# Reading a binder helix against an FMN-binding protein

The most distinctive residue of this site is a leucine held in a glycine-rich loop of the target, the FMN-binding protein from Paraclostridium. It offers a greasy side chain where its neighbours offer almost none. Around it lie basic lysines, a proline, and stretches of exposed backbone.

Target sequence: MKNLVGKAKELKIKKIDTSYFSHLDDGIYEGEYTINPVSVKVSLEIKESKIRNIKIISHDKGLGGKAEKITADVIDAQSLDVDVVSGATVSSKCILKSIENALIK

Starting binder, a minibinder of 89 residues: SIEERIEETRKEVISQLKNGEISYEEAGDIVEEGALQSILEIRKELEKKLGEPLDTTEDIIKAYPEAKKYLDRFQDILDEIDELKAQNN

In silico complex, binder last:
């Protein structure tokens, strides 16, 4: 049996926060990530060195719908260093990695 | 069968939780993994029978509605774990 949850837990998410955001131009940033069968695409609005909005463009999930609250957690914290949602680890990591990928290109 | 796997997962996870043998996080991990592997198995069998790819979970459910029932049962187990966790906080 493959351990998809274990692989997701090993995925490192950079602890990006406002010190990094201050180097970003205002605008829309897009990112995506997949840990099959879960796939996430996001769109971020950066304005005045803050994440103002995160839209989940698509989230193909098995059980992971509860993980979508992570977008609010990231905005509240202004950081990618937020907790995963228990029982939705793969979706949590895909959402966070999609956000990371949008910001670090 | 997938239904037998679901019930075996529920029984073992809930028993191990109540006996203190695994944490709530470990219980959630086991159930999540079972659900993801079940979707991958269903997709593989459906693509073999249909001769075409099924790219999304939504497509899988459209082709085989029983898959949604299985996912709902896995979610029921996760909800049961959450209820047990809340009772012990």
């Amino acid at each position: 049996m493959k351990n998809l949850v274990g692989k997701a837990k090993e995925l490192k998410i950079k602890k990006i926060d406002t010190s990094y955001f201050s180097h970003l131009d205002d605008g829309i940033y897009e990112g995506e990530y997949t840990i099959n069968p879960v796939s996430v695409k996001v769109s971020l609005e950066i304005k005045e060195s803050k994440i103002r909005n995160i839209k989940i463009i698509s989230h193909d999930k098995g059980l992971g719908g509860k993980a979508e609250k992570i977008t609010a957690d990231v905005i509240d914290a202004q950081s990618l260093d937020v907790d995963v949602v228990s029982g939705a680890t793969v979706s949590s990591k895909c959402i966070l990695k999609s956000i990371e990928n949008a910001l670090i290109k | 069968s997938i239904e037998e796997r679901i019930e075996e997962t529920r029984k073992e996870v809930i028993s191990q939780l109540k006996n203190g043998e695994i944490s709530y996080e470990e219980a959630g991990d086991i159930v999540e993994e079972g659900a993801l592997q079940s979707i991958l198995e269903i997709r593989k069998e459906l693509e073999k029978k249909l001769g075409e790819p099924l790219d999304t979970t939504e497509d899988i459910i459209k082709a085989y509605p029983e898959a949604k029932k299985y996912l709902d049962r896995f979610q029921d187990i996760l909800d049961e774990i959450d209820e047990l966790k809340a009772q012990n906080n």

That leucine is target L63. In the starting design, binder residues A35, F74, Q75 and L78 all touch it. Most other contacts come from the binder's second helix. There E25 and D29 form salt bridges with target K9, and the side chains of E32 and E33 hydrogen-bond to target backbone around A88 to V90 and L4 to V5. L36, I39 and L40 lie against target P37, and R43 hydrogen-bonds to target N36.

Both the structures and the verdicts below are computed, not measured: each candidate is judged from its modelled complex, and real binding remains unknown. Each candidate is compared with the working design, the best found so far.

## D55P + L78M

Problem. Binder D55 sits in a loop and lightly brushes target D60. L78, on the fourth helix, packs against target L63 and G87. Could D55P + L78M give the binder a tighter hold on the target?

Solution. Yes, a tighter hold is predicted, and both mutations join the working design. P55 still only grazes D60, while M78 keeps G87 but loses L63. Elsewhere, L36 gains V38 and E32 gains V90. Removing an acid that sits near the target's own acid may help, though the pair was not separated.

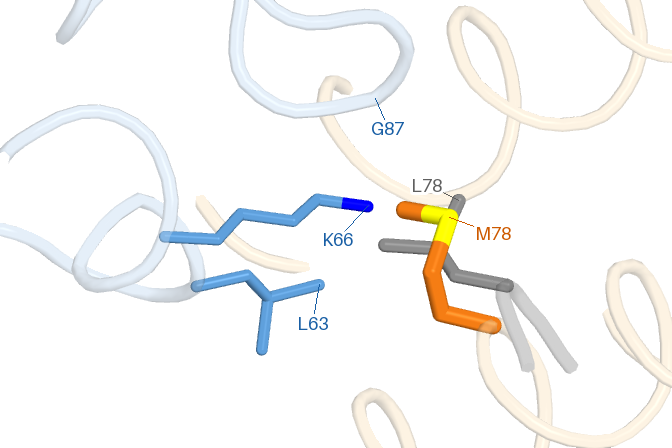
Close-up of L78M, with the old side chain in gray, the new one in orange and target residues L63, K66 and G87 in blue. These views use one predicted model apiece and draw its polar contacts as dashes; the text goes by what most predictions agree on, which may be fewer bonds.

## E32N + E33L

Problem. On the second helix, E32 packs on target V5 and G87 to V90, and its side chain hydrogen-bonds to the backbone of T89 and V90. Next to it, E33 touches N3 and L4 and bonds to the backbone of L4 and V5. Categorise E32N + E33L: affinity-enhancing, affinity-reducing, or affinity-neutral.

Solution. Affinity-reducing by prediction, and by a large margin; the working design stands. The model no longer places the binder with confidence, so the new contacts cannot be read. Both mutations remove a negative charge, which probably costs the acids' bonds to target backbone.

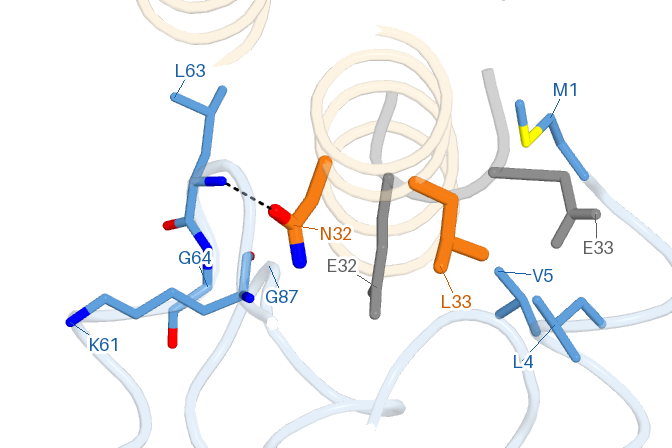
Close-up of E32N and E33L, with target residues L4, V5, L63 and G87 among those drawn.

## E33D + L36Q

Problem. E33 bonds to the backbone of target L4 and V5. One turn along, L36 lies among target L4, P37, V38 and V90. How would you describe the impact of E33D + L36Q on binding?

Solution. Strongly negative, most likely, according to the prediction, so neither mutation is kept. D33 keeps the charge but bonds only to the L4 backbone. Q36 still touches L4 and P37 but loses V38 and V90. A polar side chain is probably a poor match for this greasy patch, though the shortened acid may share the blame.

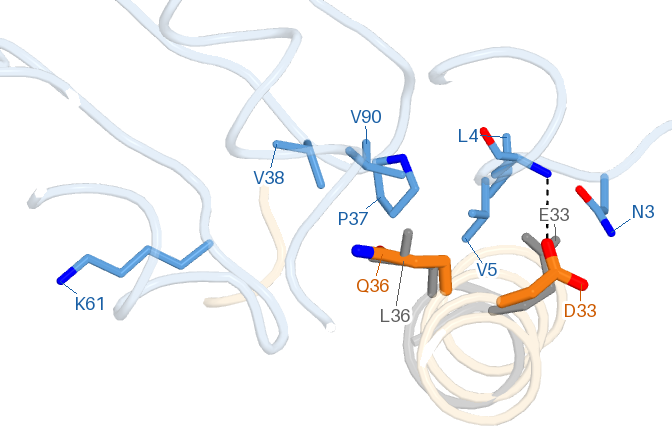
Close-up of L36Q and E33D, with target residues N3, L4, V5, P37, V38 and V90 among those drawn.

## L36F + R43A

Problem. L36 fills the same greasy patch, and R43, near the end of the second helix, hydrogen-bonds to target N36. Does L36F + R43A impair binding of this binder to the target?

Solution. Yes, binding is predicted to be badly impaired, and the working design is unchanged. F36 keeps all four of leucine's target contacts, but A43 reaches nothing steadily. Binder T57 also trades its backbone bond to D60 for bonds to P37. Losing arginine's polar reach is a likely cost; whether the larger ring adds to it cannot be told from this pair.

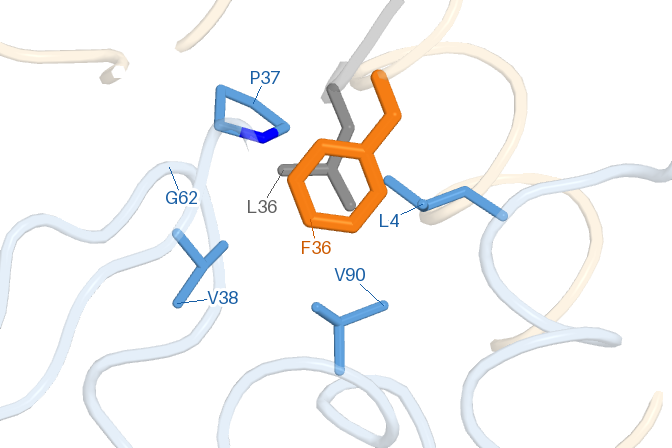
Close-up of L36F, with target residues L4, P37, V38, G62 and V90 drawn.

## V31L + E33K

Problem. V31, on the second helix, only skims target L63, while E33 holds the backbone of target L4 and V5. Could V31L + E33K give the binder a tighter hold on the target?

Solution. No, a much looser hold is predicted, and both mutations are dropped. L31 skims L63 just as valine did. K33 keeps only N3 and makes neither backbone bond, and E25 loses its salt bridge with K9. Reversing the charge at position 33 is the likelier cause, since position 31 barely changes its contacts.

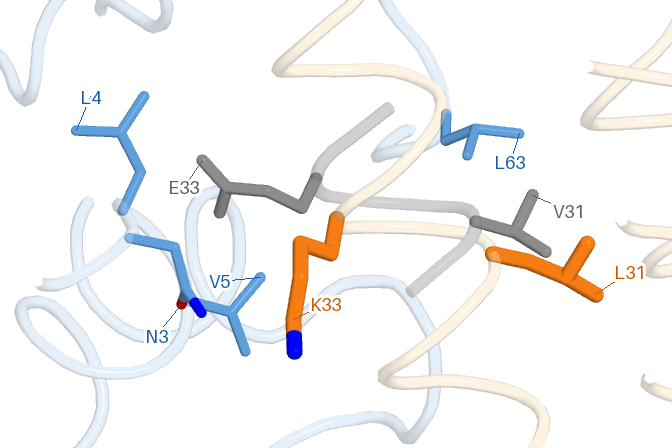
Close-up of E33K and V31L, with target residues N3, L4, V5 and L63 drawn.

## E32D + Q75G

Problem. E32 packs on target V5 and G87 to V90 and bonds to the backbone of T89 and V90. Q75, on the fourth helix, now only brushes L63. Categorise E32D + Q75G: affinity-enhancing, affinity-reducing, or affinity-neutral.

Solution. Affinity-neutral by prediction, so the working design stays as it was. This is surprising, because D32 keeps only G87 and loses both backbone bonds. Binder D29 gains a hydrogen bond to T89, which may offset part of the loss. G75 still brushes L63. The negative charge at position 32 survives, unlike in E32N.

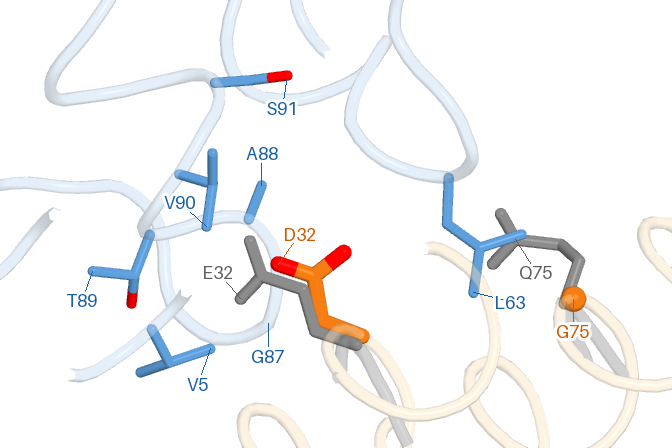
Close-up of E32D and Q75G, with target residues V5, L63, G87, A88, T89, V90 and S91 drawn.

## E33K + L36M

Problem. E33 bonds to target backbone at L4 and V5, and L36 packs on L4, P37, V38 and V90. How would you describe the impact of E33K + L36M on binding?

Solution. Strongly negative, most likely, in the model's view; nothing is carried forward. K33 merely grazes N3 and V5, and M36 retains L4 and V90 but not P37 or V38. E25 again loses K9. Lysine at 33 has now accompanied two large predicted losses, which fits a position that needs an acid, although methionine may contribute here.

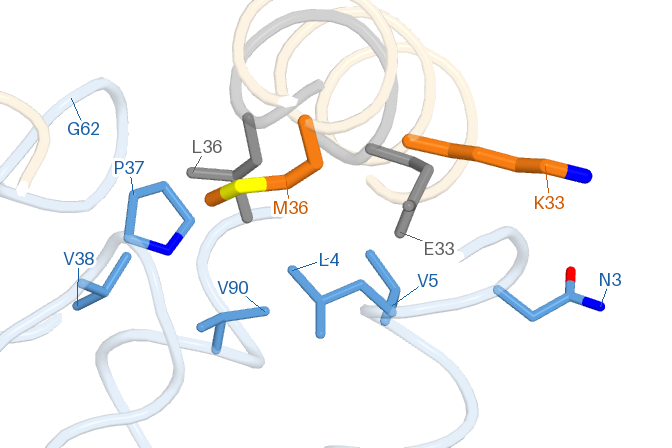
Close-up of L36M and E33K, with target residues N3, L4, V5, P37, V38, G62 and V90 drawn.

## E33D + L40F

Problem. E33 makes its two backbone bonds, and L40, further along the second helix, packs on target N36 and P37. Does E33D + L40F impair binding of this binder to the target?

Solution. Yes, binding is predicted to be severely impaired, and the working design holds. D33 touches N3 and V5 but bonds only to the L4 backbone. F40 loses all steady contact with the target, perhaps because its bulky ring does not fit where leucine did. The two effects cannot be separated.

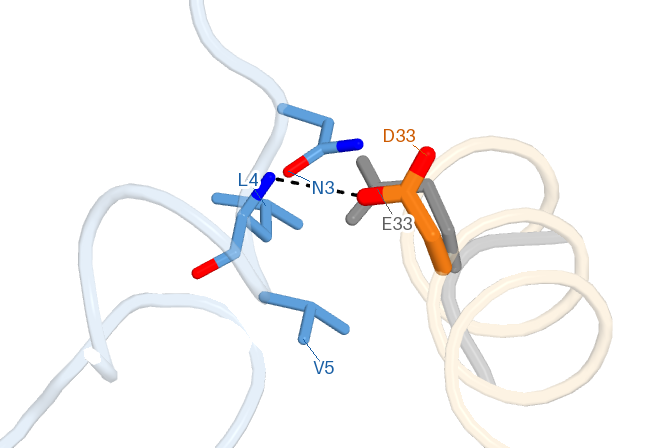
Close-up of E33D, with target residues N3, L4 and V5 drawn.

## E33G + L36F

Problem. E33 supplies an acid to the target backbone at L4 and V5, while L36 supplies grease to L4, P37, V38 and V90. Could E33G + L36F give the binder a tighter hold on the target?

Solution. No, a far looser hold is predicted, and both mutations are set aside. F36 again keeps leucine's four contacts. G33 only grazes N3 and V5, and I39 and L40 lose P37 and N36 respectively. Glycine has no side chain with which to replace the acid's bonds, a plausible main cost.

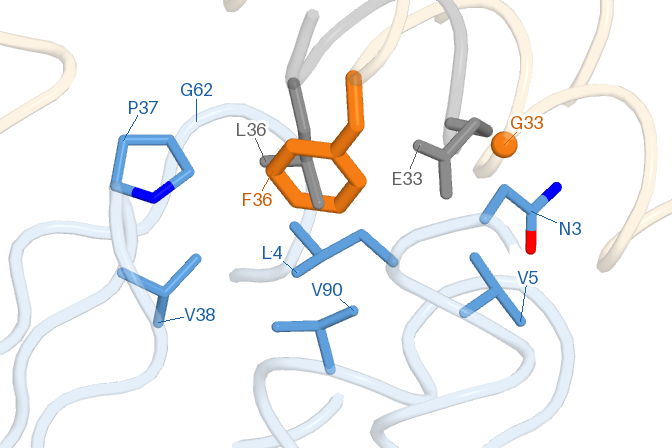
Close-up of L36F and E33G, with target residues N3, L4, V5, P37, V38, G62 and V90 drawn.

## R43F + L71M

Problem. R43 hydrogen-bonds to target N36. L71, on the fourth helix, makes only slight contact with L63. Categorise R43F + L71M: affinity-enhancing, affinity-reducing, or affinity-neutral.

Solution. Affinity-reducing by prediction, again by a large margin, so the working design remains. F43 packs on P37 but gives up the bond to N36. M71 stays on the fringe, near G62 and L63. Greasy contact with proline apparently does not make up for a lost polar partner, though L71M was tested alongside.

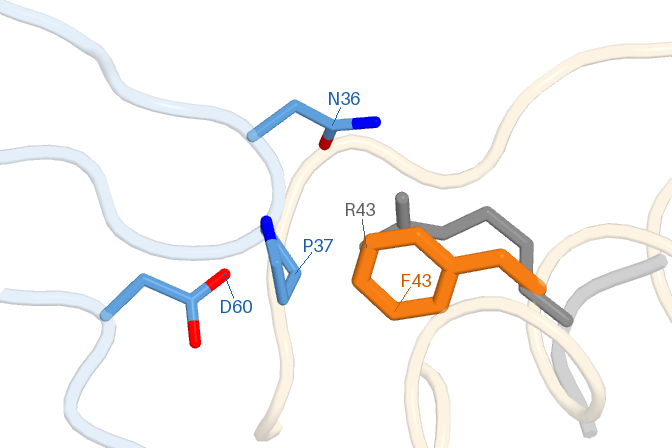
Close-up of R43F, with target residues N36, P37 and D60 drawn.

## E32R + A35G

Problem. E32 bonds to the backbone of target T89 and V90, and A35, one turn along, packs its small side chain on L63. How would you describe the impact of E32R + A35G on binding?

Solution. Strongly negative, most likely, as predicted; neither mutation is retained. The model cannot settle on a placement for the binder, so no new contacts can be trusted. Reversing the charge at 32 is a plausible cause, but losing alanine's methyl group against L63 could also matter.

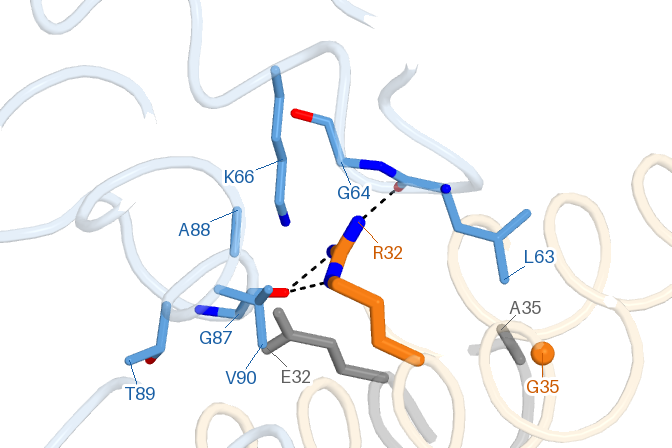
Close-up of E32R and A35G, with target residues L63, G87, A88, T89 and V90 among those drawn.

## Q37M + Q75L

Problem. Q37, on the second helix, lightly touches target L4, and Q75 brushes L63. Does Q37M + Q75L impair binding of this binder to the target?

Solution. Yes, binding is predicted to be impaired, though less drastically than in the worst cases, and the working design is kept. Yet M37 now packs on L4 and L75 packs on L63. The contacts look better, not worse, so they do not explain the result. Added grease is no guarantee of a better prediction.

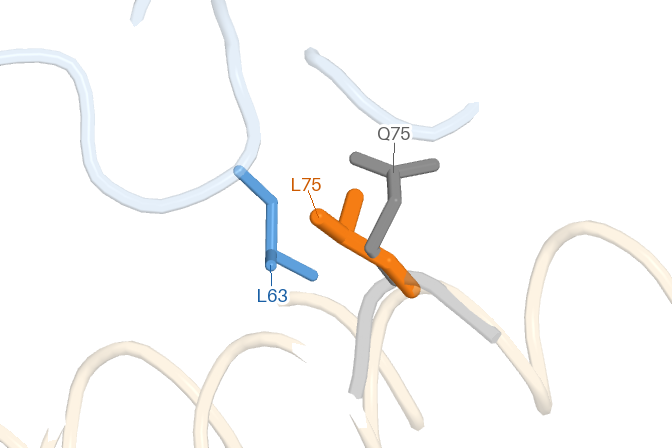
Close-up of Q75L, with target residue L63 drawn.

## A63V + R73K

Problem. Binder A63, on the third helix, and R73, on the fourth, make no steady contact with the target. Could A63V + R73K give the binder a tighter hold on the target?

Solution. Yes, a tighter hold is predicted, and both mutations join D55P and L78M in the working design. Neither V63 nor K73 touches the target, and no other contact changes. The interface therefore offers no explanation; an effect within the binder itself is possible but not shown.

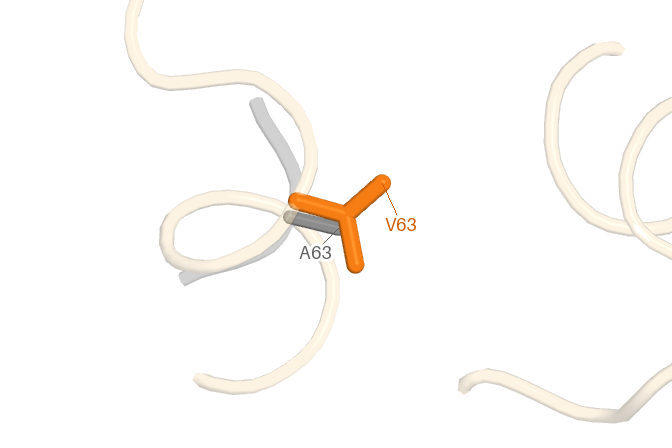
Close-up of A63V, with no target residue close enough to be drawn.

## Q37H + I39Q

Problem. Q37 lightly touches target L4, and I39 packs on P37. Categorise Q37H + I39Q: affinity-enhancing, affinity-reducing, or affinity-neutral.

Solution. Affinity-reducing by prediction, so the working design is unchanged. Q39 still lies on P37, but H37 loses its touch on L4. Nearby, E32 loses V90 and L36 loses V38. A polar side chain at 39 may suit the proline less well than isoleucine, but the pair leaves this open.

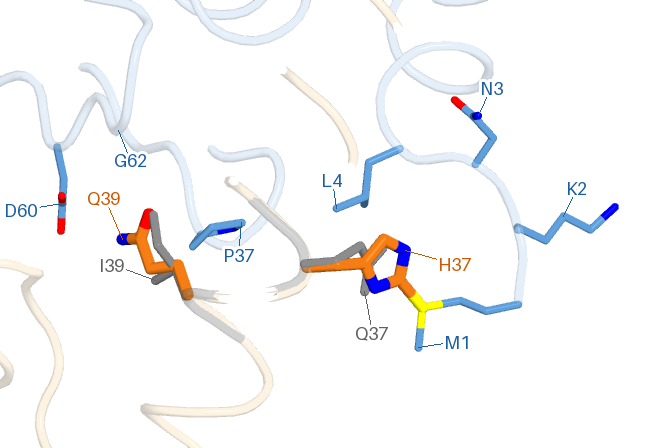
Close-up of I39Q and Q37H, with target residues N3, L4, P37 and D60 among those drawn.

## E4K + A67L

Problem. E4, on the first helix, and A67, on the fourth, have no steady target contact. How would you describe the impact of E4K + A67L on binding?

Solution. Negligible, most likely, by prediction, and the working design stays as it is. K4 and L67 do not reach the target either. With no contact made or lost, a flat result is unsurprising, even with a charge reversed.

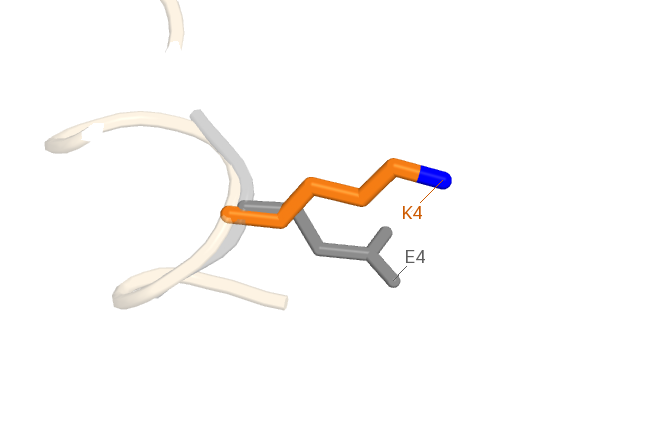
Close-up of E4K, with no target residue close enough to be drawn.

## E66K + A67L

Problem. Binder E66 and A67 are neighbours at the start of the fourth helix, both away from the target. Does E66K + A67L impair binding of this binder to the target?

Solution. No; binding is predicted to be left intact, and the working design carries on without these mutations. K66 and L67 make no steady target contact. As with E4K, reversing a charge away from the interface appears to matter little.

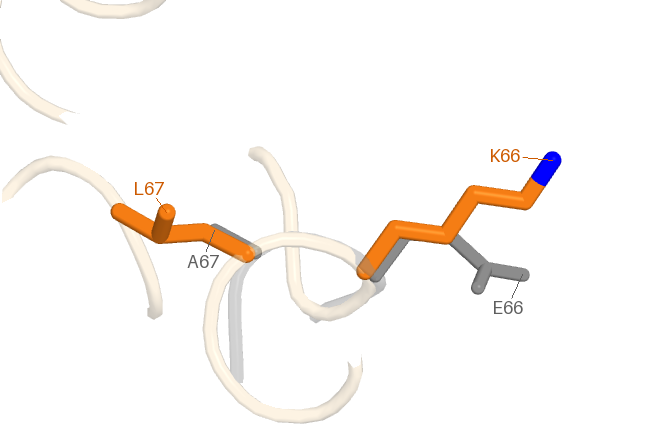
Close-up of E66K and A67L, with no target residue close enough to be drawn.

## D29V + I39F

Problem. D29, on the second helix, packs on target V5 and forms a salt bridge with K9. I39 packs on P37. Could D29V + I39F give the binder a tighter hold on the target?

Solution. No, a far looser hold is predicted, and both mutations are rejected. The binder's placement becomes too uncertain to read contacts from. Valine carries no charge to pair with K9, a likely loss, but the larger ring at 39 may also disturb the fit.

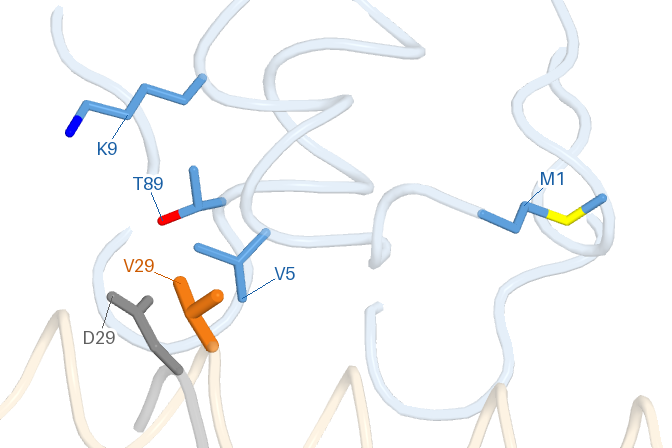
Close-up of D29V, with target residues M1, V5, K9 and T89 drawn.

## A35Q + R43Q

Problem. A35 packs on target L63, and R43 hydrogen-bonds to N36. Categorise A35Q + R43Q: affinity-enhancing, affinity-reducing, or affinity-neutral.

Solution. Affinity-reducing by prediction, so the working design stands. Q35 keeps L63 and adds a side-chain bond to the backbone of K61, but Q43 only grazes K61. I39 moves from P37 to K61, L40 loses N36, and F74 loses L63. The new bond seems not to repay the contacts lost around it.

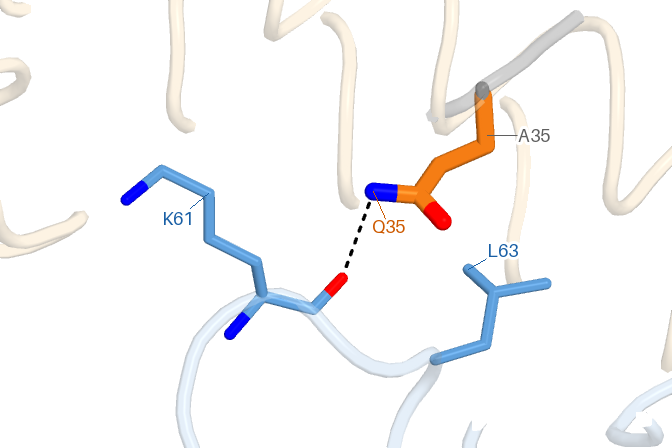
Close-up of A35Q, with target residues K61 and L63 drawn.

## The best design

The best design carries D55P, L78M, A63V and R73K. It is predicted to bind better than the starting binder, and its modelled interface is confident.

Best binder: SIEERIEETRKEVISQLKNGEISYEEAGDIVEEGALQSILEIRKELEKKLGEPLPTTEDIIKVYPEAKKYLDKFQDIMDEIDELKAQNN

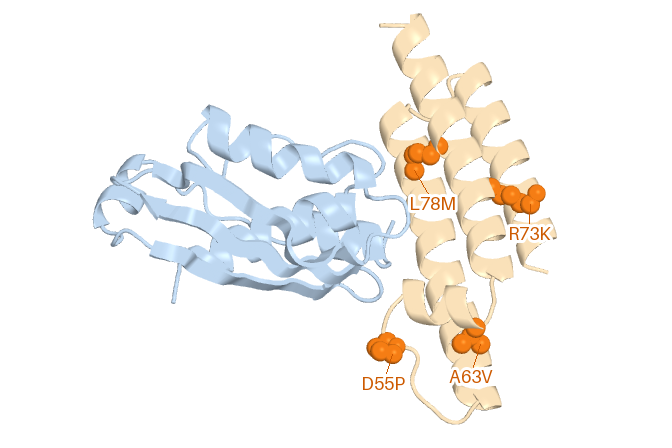
The whole complex, with the target in pale blue, the binder in pale orange and the side chains that differ from the start as orange spheres.

## What this target wants from a binder

The predictions favor a second helix that presents acids on one stretch and grease on the next. Position 33 is the clearest case: aspartate, leucine, lysine and glycine all came with large predicted losses, always beside another mutation. Glutamate, bonding to the backbone of target L4 and V5, is the choice to keep. Position 32 also favors an acid. Aspartate was tolerated there, while asparagine and arginine appeared in candidates that fared far worse. An acid at 29, facing target K9, looks worth keeping, though its one test was shared.

Position 36 favors leucine against target L4, P37, V38 and V90. Glutamine, methionine and phenylalanine all accompanied large losses, the last even with its contacts intact. Leucine at 40 and isoleucine at 39 are likewise the safer choices beside P37. At 43, arginine bonded to target N36 is favored over alanine, phenylalanine or glutamine. At 35, small alanine against L63 did better than glycine or glutamine, with the same doubt about paired mutations.

The predictions advise against reversing charge at 32 or 33, and against assuming that a larger or greasier side chain helps. Away from the interface there is more freedom: some changes did nothing, and A63V + R73K improved the prediction for reasons the contacts do not reveal.